# Minibinder replacements against a Spirochaetales VWA domain-containing protein

Target sequence: MLGEAKGSSLDLVLALDTTRSMKNDMPHLRKQIVPLISKHSSRFSHYRLGLLFYRDYFEEYLVKPFPFVTSLGDIQKSIDRVRVAGGRDIPEAVFEALYSSIHYYNWQAESRLIILIGDAPPHPRPRGKITPEMVYKAAEAAGITINTIILPQ

Starting binder, 73 residues: RNILRRLSRDPSGASQVLLLIFINLYEAATGAPIDRSRFASRLRESPSGRVVTYELTPDDFRRLVEEIERRAQ

Folding the sequences together gives this model.
């Protein structure tokens, strides 16, 4: 159509800290994420939404990814089912979650975003194989923009 | 009535998450980047600038909301 440009396509992954310290924030997120996305979804030619939950080493899981979906109802169901638990110590597997987010998904869209939400900074030294440099290189190579939000405690 | 205005009055952790999701969706949809370094006083970037970590104060949060509202006029 002349005079209007279609928005870009969007692949968005939300990487959520699901440790118990998130218990006060999670109810708000459940109620408001989907309405917020819905408000902006018409600006994109199409979109896919992924969820990845993360905790830390020696927890029930380090990362728990869910495939891309295009249905806001499916995203709402996934968010409604998330449970917070664990969280015995301060360190969280931030770079592991980011690395998994980059490599688990088949990124195809023009706009490729990871938003990671947690309440503790990444461990200053790697606890496993994943280093910050590995994440930086992988994000650049795949054209993925990463925004990490550290919530105050 | 604007969700952004409501968020700026209650800068809880959940509000910070929602604002940053909004900002990222806005930038992706419009192609008009918001210079986060003007508003986020505790910001760290990877060398390429593709990986950004935020710790937002309430003032940072409010300024970001105000900038987005200005652009939406």

The site is largely hydrophobic. The binder's second helix lies across target helix residues L29, I33, L36 and I37 and strand residues I115, I117 and I149. Beside it, the binder's second strand pairs through its backbone with the target strand from I146 to I150.

All structures are computed, and the effect of each replacement is judged from the modelled interface rather than measured. Each candidate is made from, and compared with, the best design so far, called the parent sequence.

## 1. N24Y

N24Y, in the second helix, comes out behind in the prediction. Binder N24 rests against target I115 and hydrogen-bonds to target N147. Tyrosine may be too bulky for this spot, though the candidate has no reliable binding mode to confirm it.

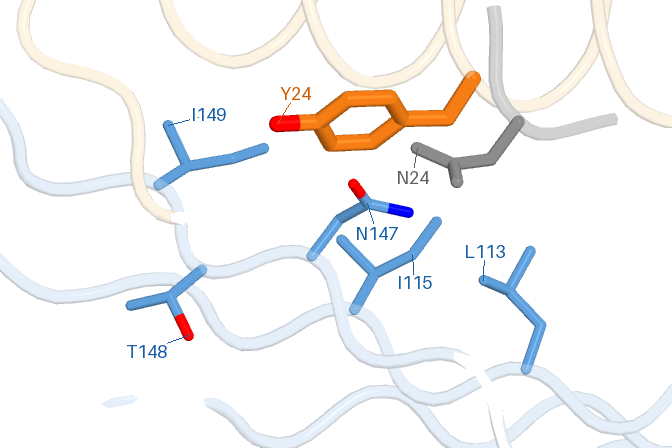
N24Y near target I115, N147 and I149, with the old side chain gray, the new one orange and target residues blue. Dashes in these pictures mark polar contacts in a single prediction; the text goes by what most predictions agree on, which may be fewer bonds.

## 2. L18K and L25D

With L18K and L25D in the second helix, predicted affinity falls. Binder L18 lies against target Q32, I33 and L36, and binder L25 against target I37, H40 and F44. The model cannot place the candidate with confidence, plausibly because burying charges on this greasy surface is costly.

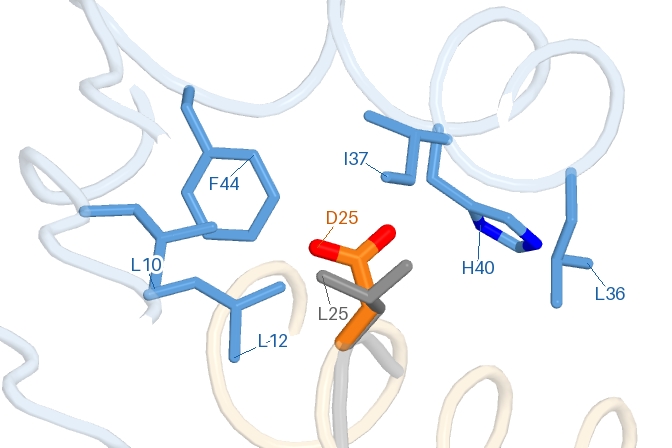
L25D laid onto the parent's pose, near target I37, H40 and F44.

## 3. L25F and Y54K

The pair L25F and Y54K underperforms in silico. Phenylalanine may crowd the leucine's niche by target I37 and F44, while lysine removes a second-strand ring that touches and hydrogen-bonds to target N147. No dependable pose emerges, and either replacement could be responsible.

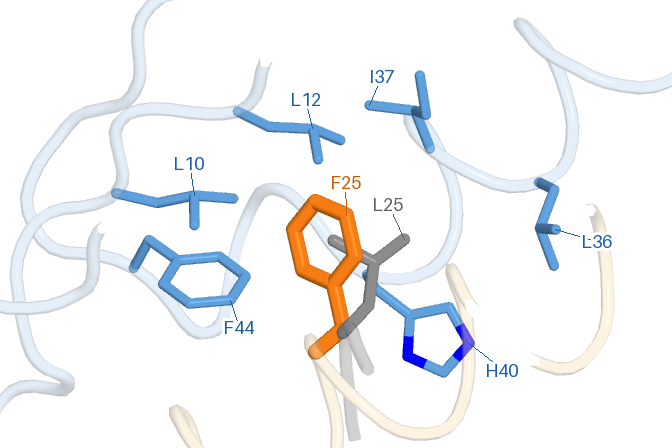
L25F superposed on the parent's pose, beside target L36, I37, H40 and F44.

## 4. A28I

A28I, late in the second helix, is favored by the calculation. Alanine touches only target F44, whereas isoleucine also reaches target S111 and L113. The larger nonpolar group appears to fill spare room, outweighing the loss of binder A29's contact with F44 and binder R36's hydrogen bond to target N147. A28I enters the parent sequence.

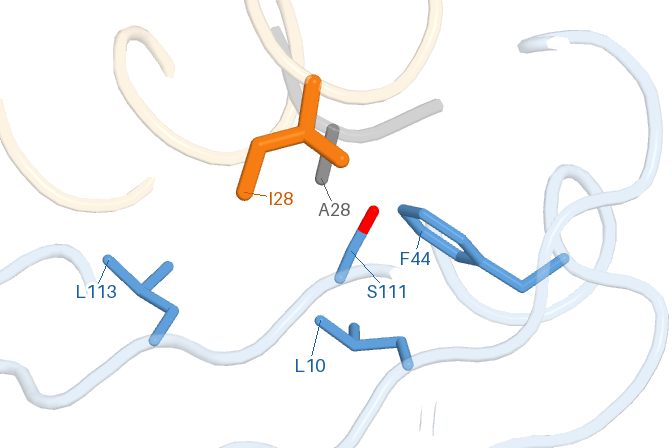
A28I with target F44, S111 and L113.

## 5. L18Y and A29I

The calculation disfavors L18Y with A29I, both in the second helix. Tyrosine keeps target Q32 but gives up the leucine's contact with target L36. Isoleucine adds target H40 to the alanine's contact with R43, while binder F22 loses H40 and binder Y54 its hydrogen bond to target N147. The larger side chains may disturb the helix's fit.

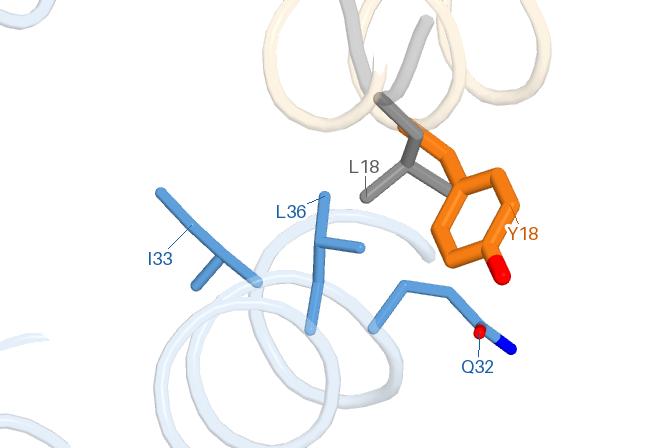
L18Y beside target Q32, I33 and L36.

## 6. R1Q and Y54F

R1Q with Y54F finishes about level in the prediction. Glutamine removes an N-terminal positive charge near target K39 and hardly meets that residue. Phenylalanine gives up the hydrogen bond to target N147 but keeps the strand pairing and leans on target I149. The tyrosine hydroxyl seems dispensable, although the two replacements could offset each other. The parent sequence stays.

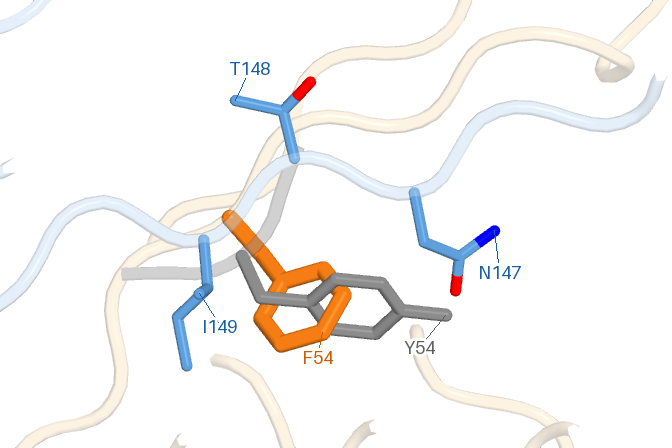
Y54F next to target N147, T148 and I149.

## 7. R1K and R50I

Predicted affinity drops with R1K and R50I. The N-terminal lysine only grazes target K39. Binder R50, just before the second strand, lies along target E140 and hydrogen-bonds to G143, T145 and I146. Isoleucine instead meets target F95, Y136 and I146, and its backbone bonds to T148. Binder V52 loses its pairing with I146, suggesting that the strand has slipped.

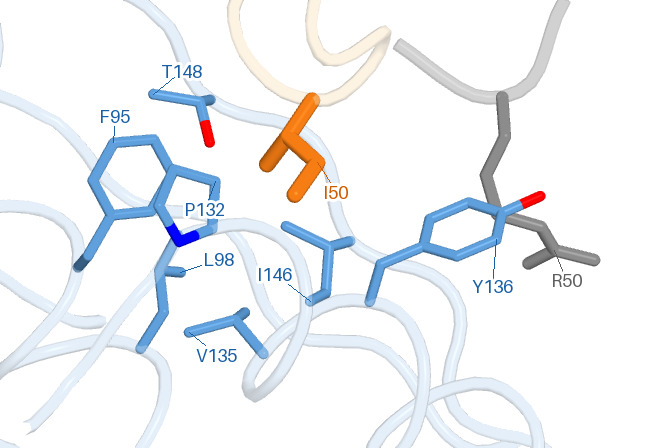
R50I near target F95, Y136, I146 and T148, with the old binder laid onto the new pose.

## 8. L18F and F22L

Exchanging two second-helix residues, L18F and F22L, puts the candidate behind in the prediction. Binder F18 keeps target Q32 and L36 and adds I33, while binder L22 touches target L36 and H40 as phenylalanine does. These contacts do not explain the decline.

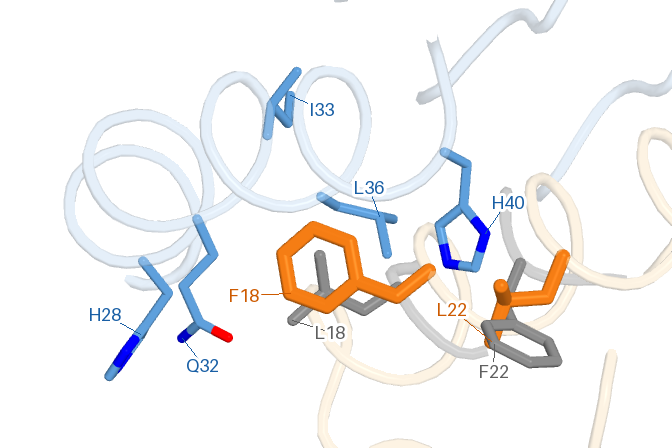
L18F and F22L with target Q32, I33, L36 and H40.

## 9. L18N

L18N underperforms in silico. Asparagine hydrogen-bonds to target Q32 and still touches target L36, but binder F22 loses L36 and binder R50 its bond to target T145. A polar contact apparently cannot make up for leucine's hydrophobic surface in this part of the helix.

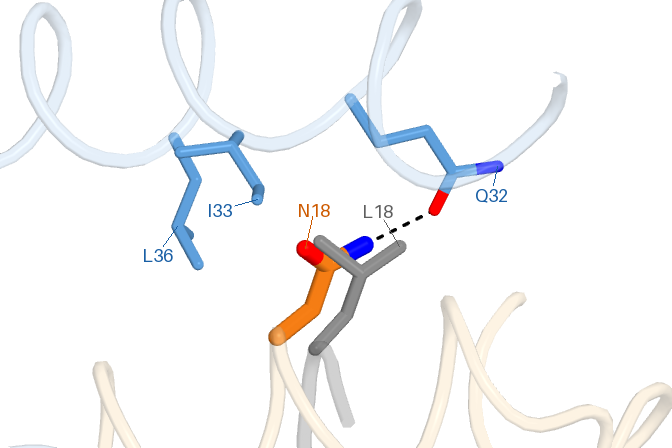
L18N beside target Q32, I33 and L36.

## 10. A14S and S46A

With A14S and S46A, predicted affinity falls steeply. Binder A14, early in the second helix, sits against target H28, and binder loop residue S46 against target Y136. Serine may suit the helix poorly, or the loop may need its hydroxyl, but the candidate's placement is too uncertain to tell.

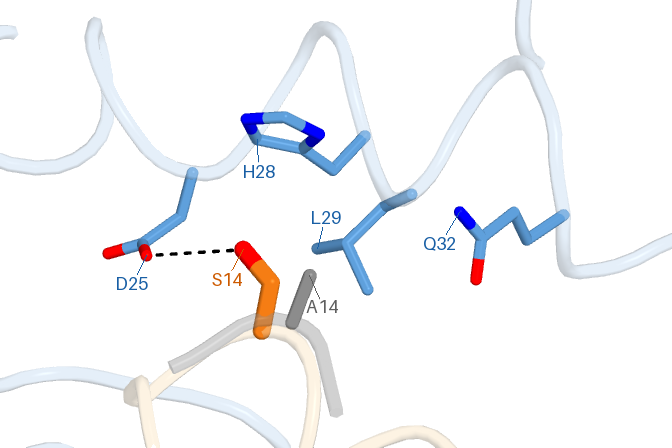
A14S among target D25, H28, L29 and Q32.

## 11. Y54A

Y54A is disfavored by the calculation. The second strand still pairs with target T148 and I150, but alanine neither covers target N147 nor hydrogen-bonds to it. Since the candidate with phenylalanine here holds level, the ring probably matters more than the hydroxyl.

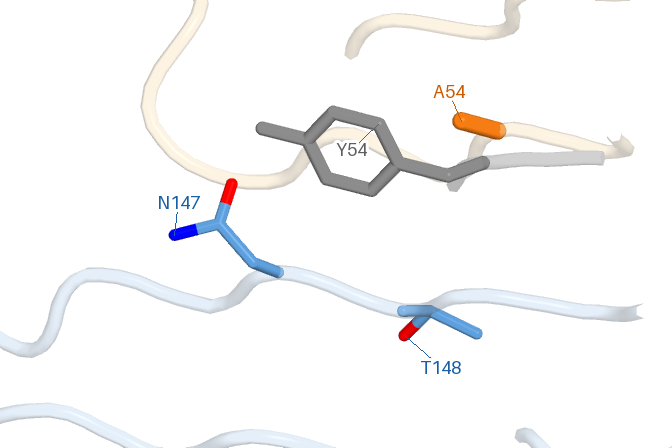
Y54A with target N147 and T148.

## 12. L18V and S46M

L18V with S46M comes out far behind in the prediction, and no trustworthy pose is found. Valine is shorter and less suited to a helix than the leucine facing target Q32 and L36. Methionine adds bulk to the loop by target Y136. Either could do the damage.

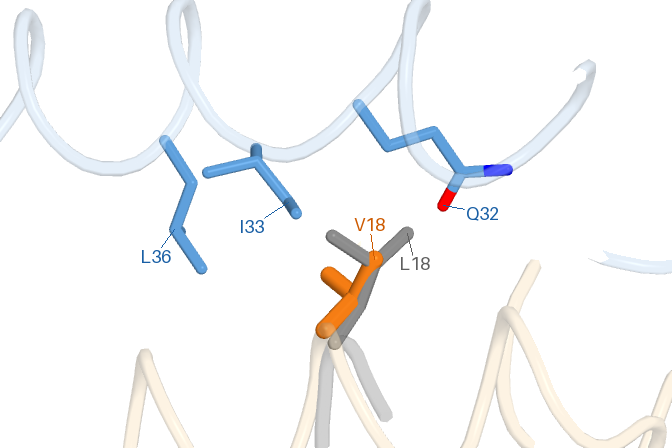
L18V near target Q32, I33 and L36.

## 13. R50S

R50S is strongly disfavored by the calculation, which finds no convincing binding mode. Serine is too short to reproduce the arginine's contacts with target E140, G143 and T145. The long, positive side chain likely anchors the start of the paired strand.

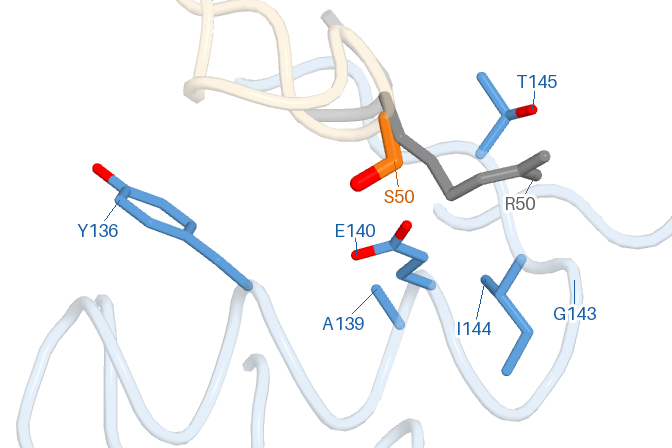
R50S with target E140, G143 and T145.

## 14. R50S and F61L

R50S combined with F61L also underperforms in silico, though less severely. The arginine's contacts around target G143 are again at stake, while binder F61, in the third helix, has no consistent target contact. With the pose still uncertain, the smaller decline goes unexplained.

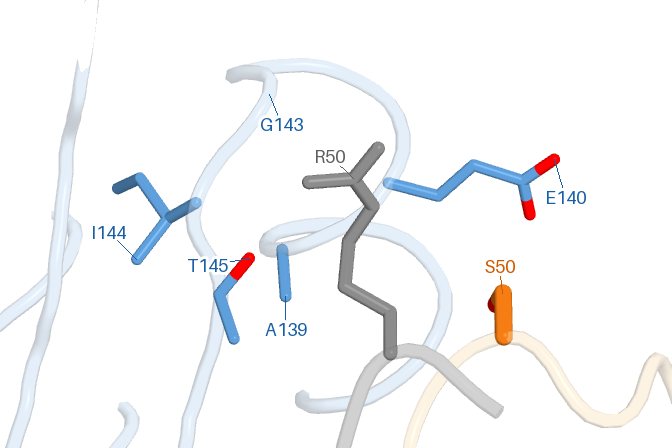
R50S laid onto the parent's pose, near target E140, G143 and T145.

## 15. P11G and Y26D

With P11G and Y26D, predicted affinity rises sharply. Binder Y26, in the second helix, only brushes target R43, whereas aspartate forms a salt bridge with it. Loop position 11 has no lasting target contact with either residue, but glycine may let the neighboring helices settle. Binder I3, R6 and S15 gain contacts with target K39, Q32 and H28, respectively, while binder R50 and Y54 lose their hydrogen bonds to target T145 and N147. The salt bridge is a plausible cause, though neither replacement is tested alone. Both join the parent sequence.

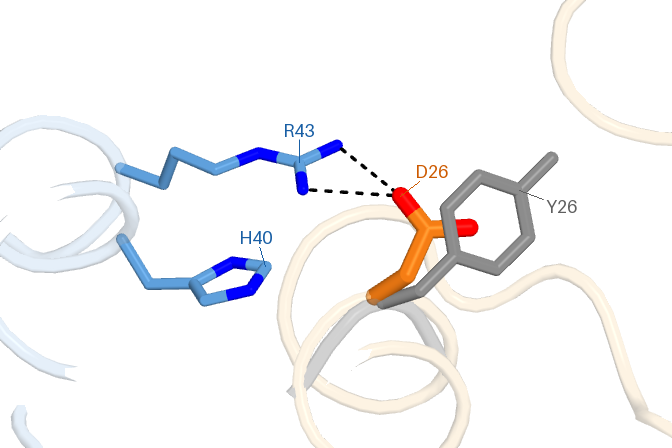
Y26D with target H40 and R43.

## 16. L43Y and F61H

L43Y with F61H outperforms the parent sequence in silico. Neither binder position, in the first strand and third helix respectively, steadily touches the target before or after. Binder I3 gains target Q32 and P35, and binder I21 gains target I117, while binder S15 loses its bond to target H28. The benefit is presumably indirect, perhaps through the binder's own fold. Both replacements are kept.

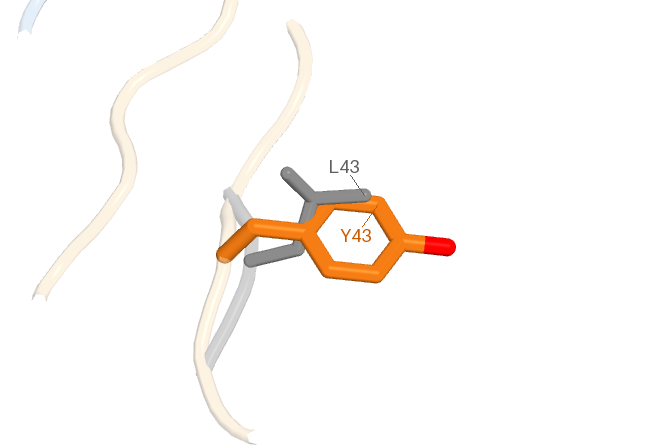
L43Y, with no target residue close enough to draw.

## The resulting design

Candidate 16 is the best overall, carrying P11G, Y26D, A28I, L43Y and F61H. It comes out far ahead of the starting binder in the prediction, with a confidently modelled interface.

Final sequence: RNILRRLSRDGSGASQVLLLIFINLDEIATGAPIDRSRFASRYRESPSGRVVTYELTPDDHRRLVEEIERRAQ

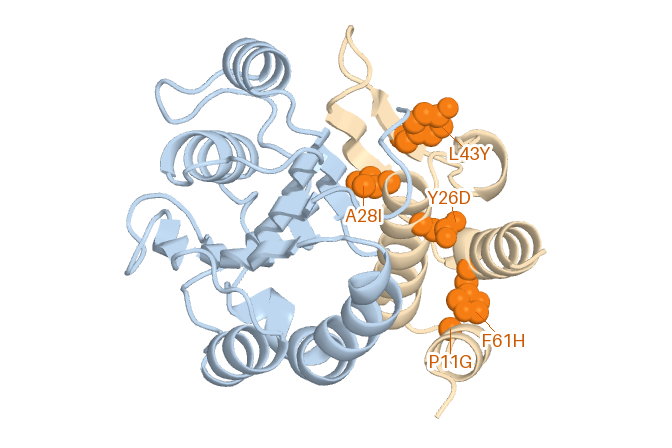
The final complex, with the target pale blue, the binder pale orange and side chains that differ from the start as orange spheres.

## What the predictions favor

The predictions favor a hydrophobic helix face, with binder V17, L18, I21, F22 and L25 covering target L29, I33, L36, I37, H40 and I117. No candidate improves on leucine at binder position 18, while position 28 benefits from isoleucine reaching target L113. Polar residues fit at the edges, with binder N24 bonding to target N147 and binder D26 pairing with target R43.

They also favor backbone pairing of binder residues 50 to 56 with target I146 to I150, supported by arginine at binder position 50 and an aromatic ring at 54. The calculation argues against polar or charged residues in the helix's hydrophobic face, a bulky ring at 24, and short side chains at 50 or 54. Binder A14 and S46 are best left in place, though that evidence comes only from paired replacements.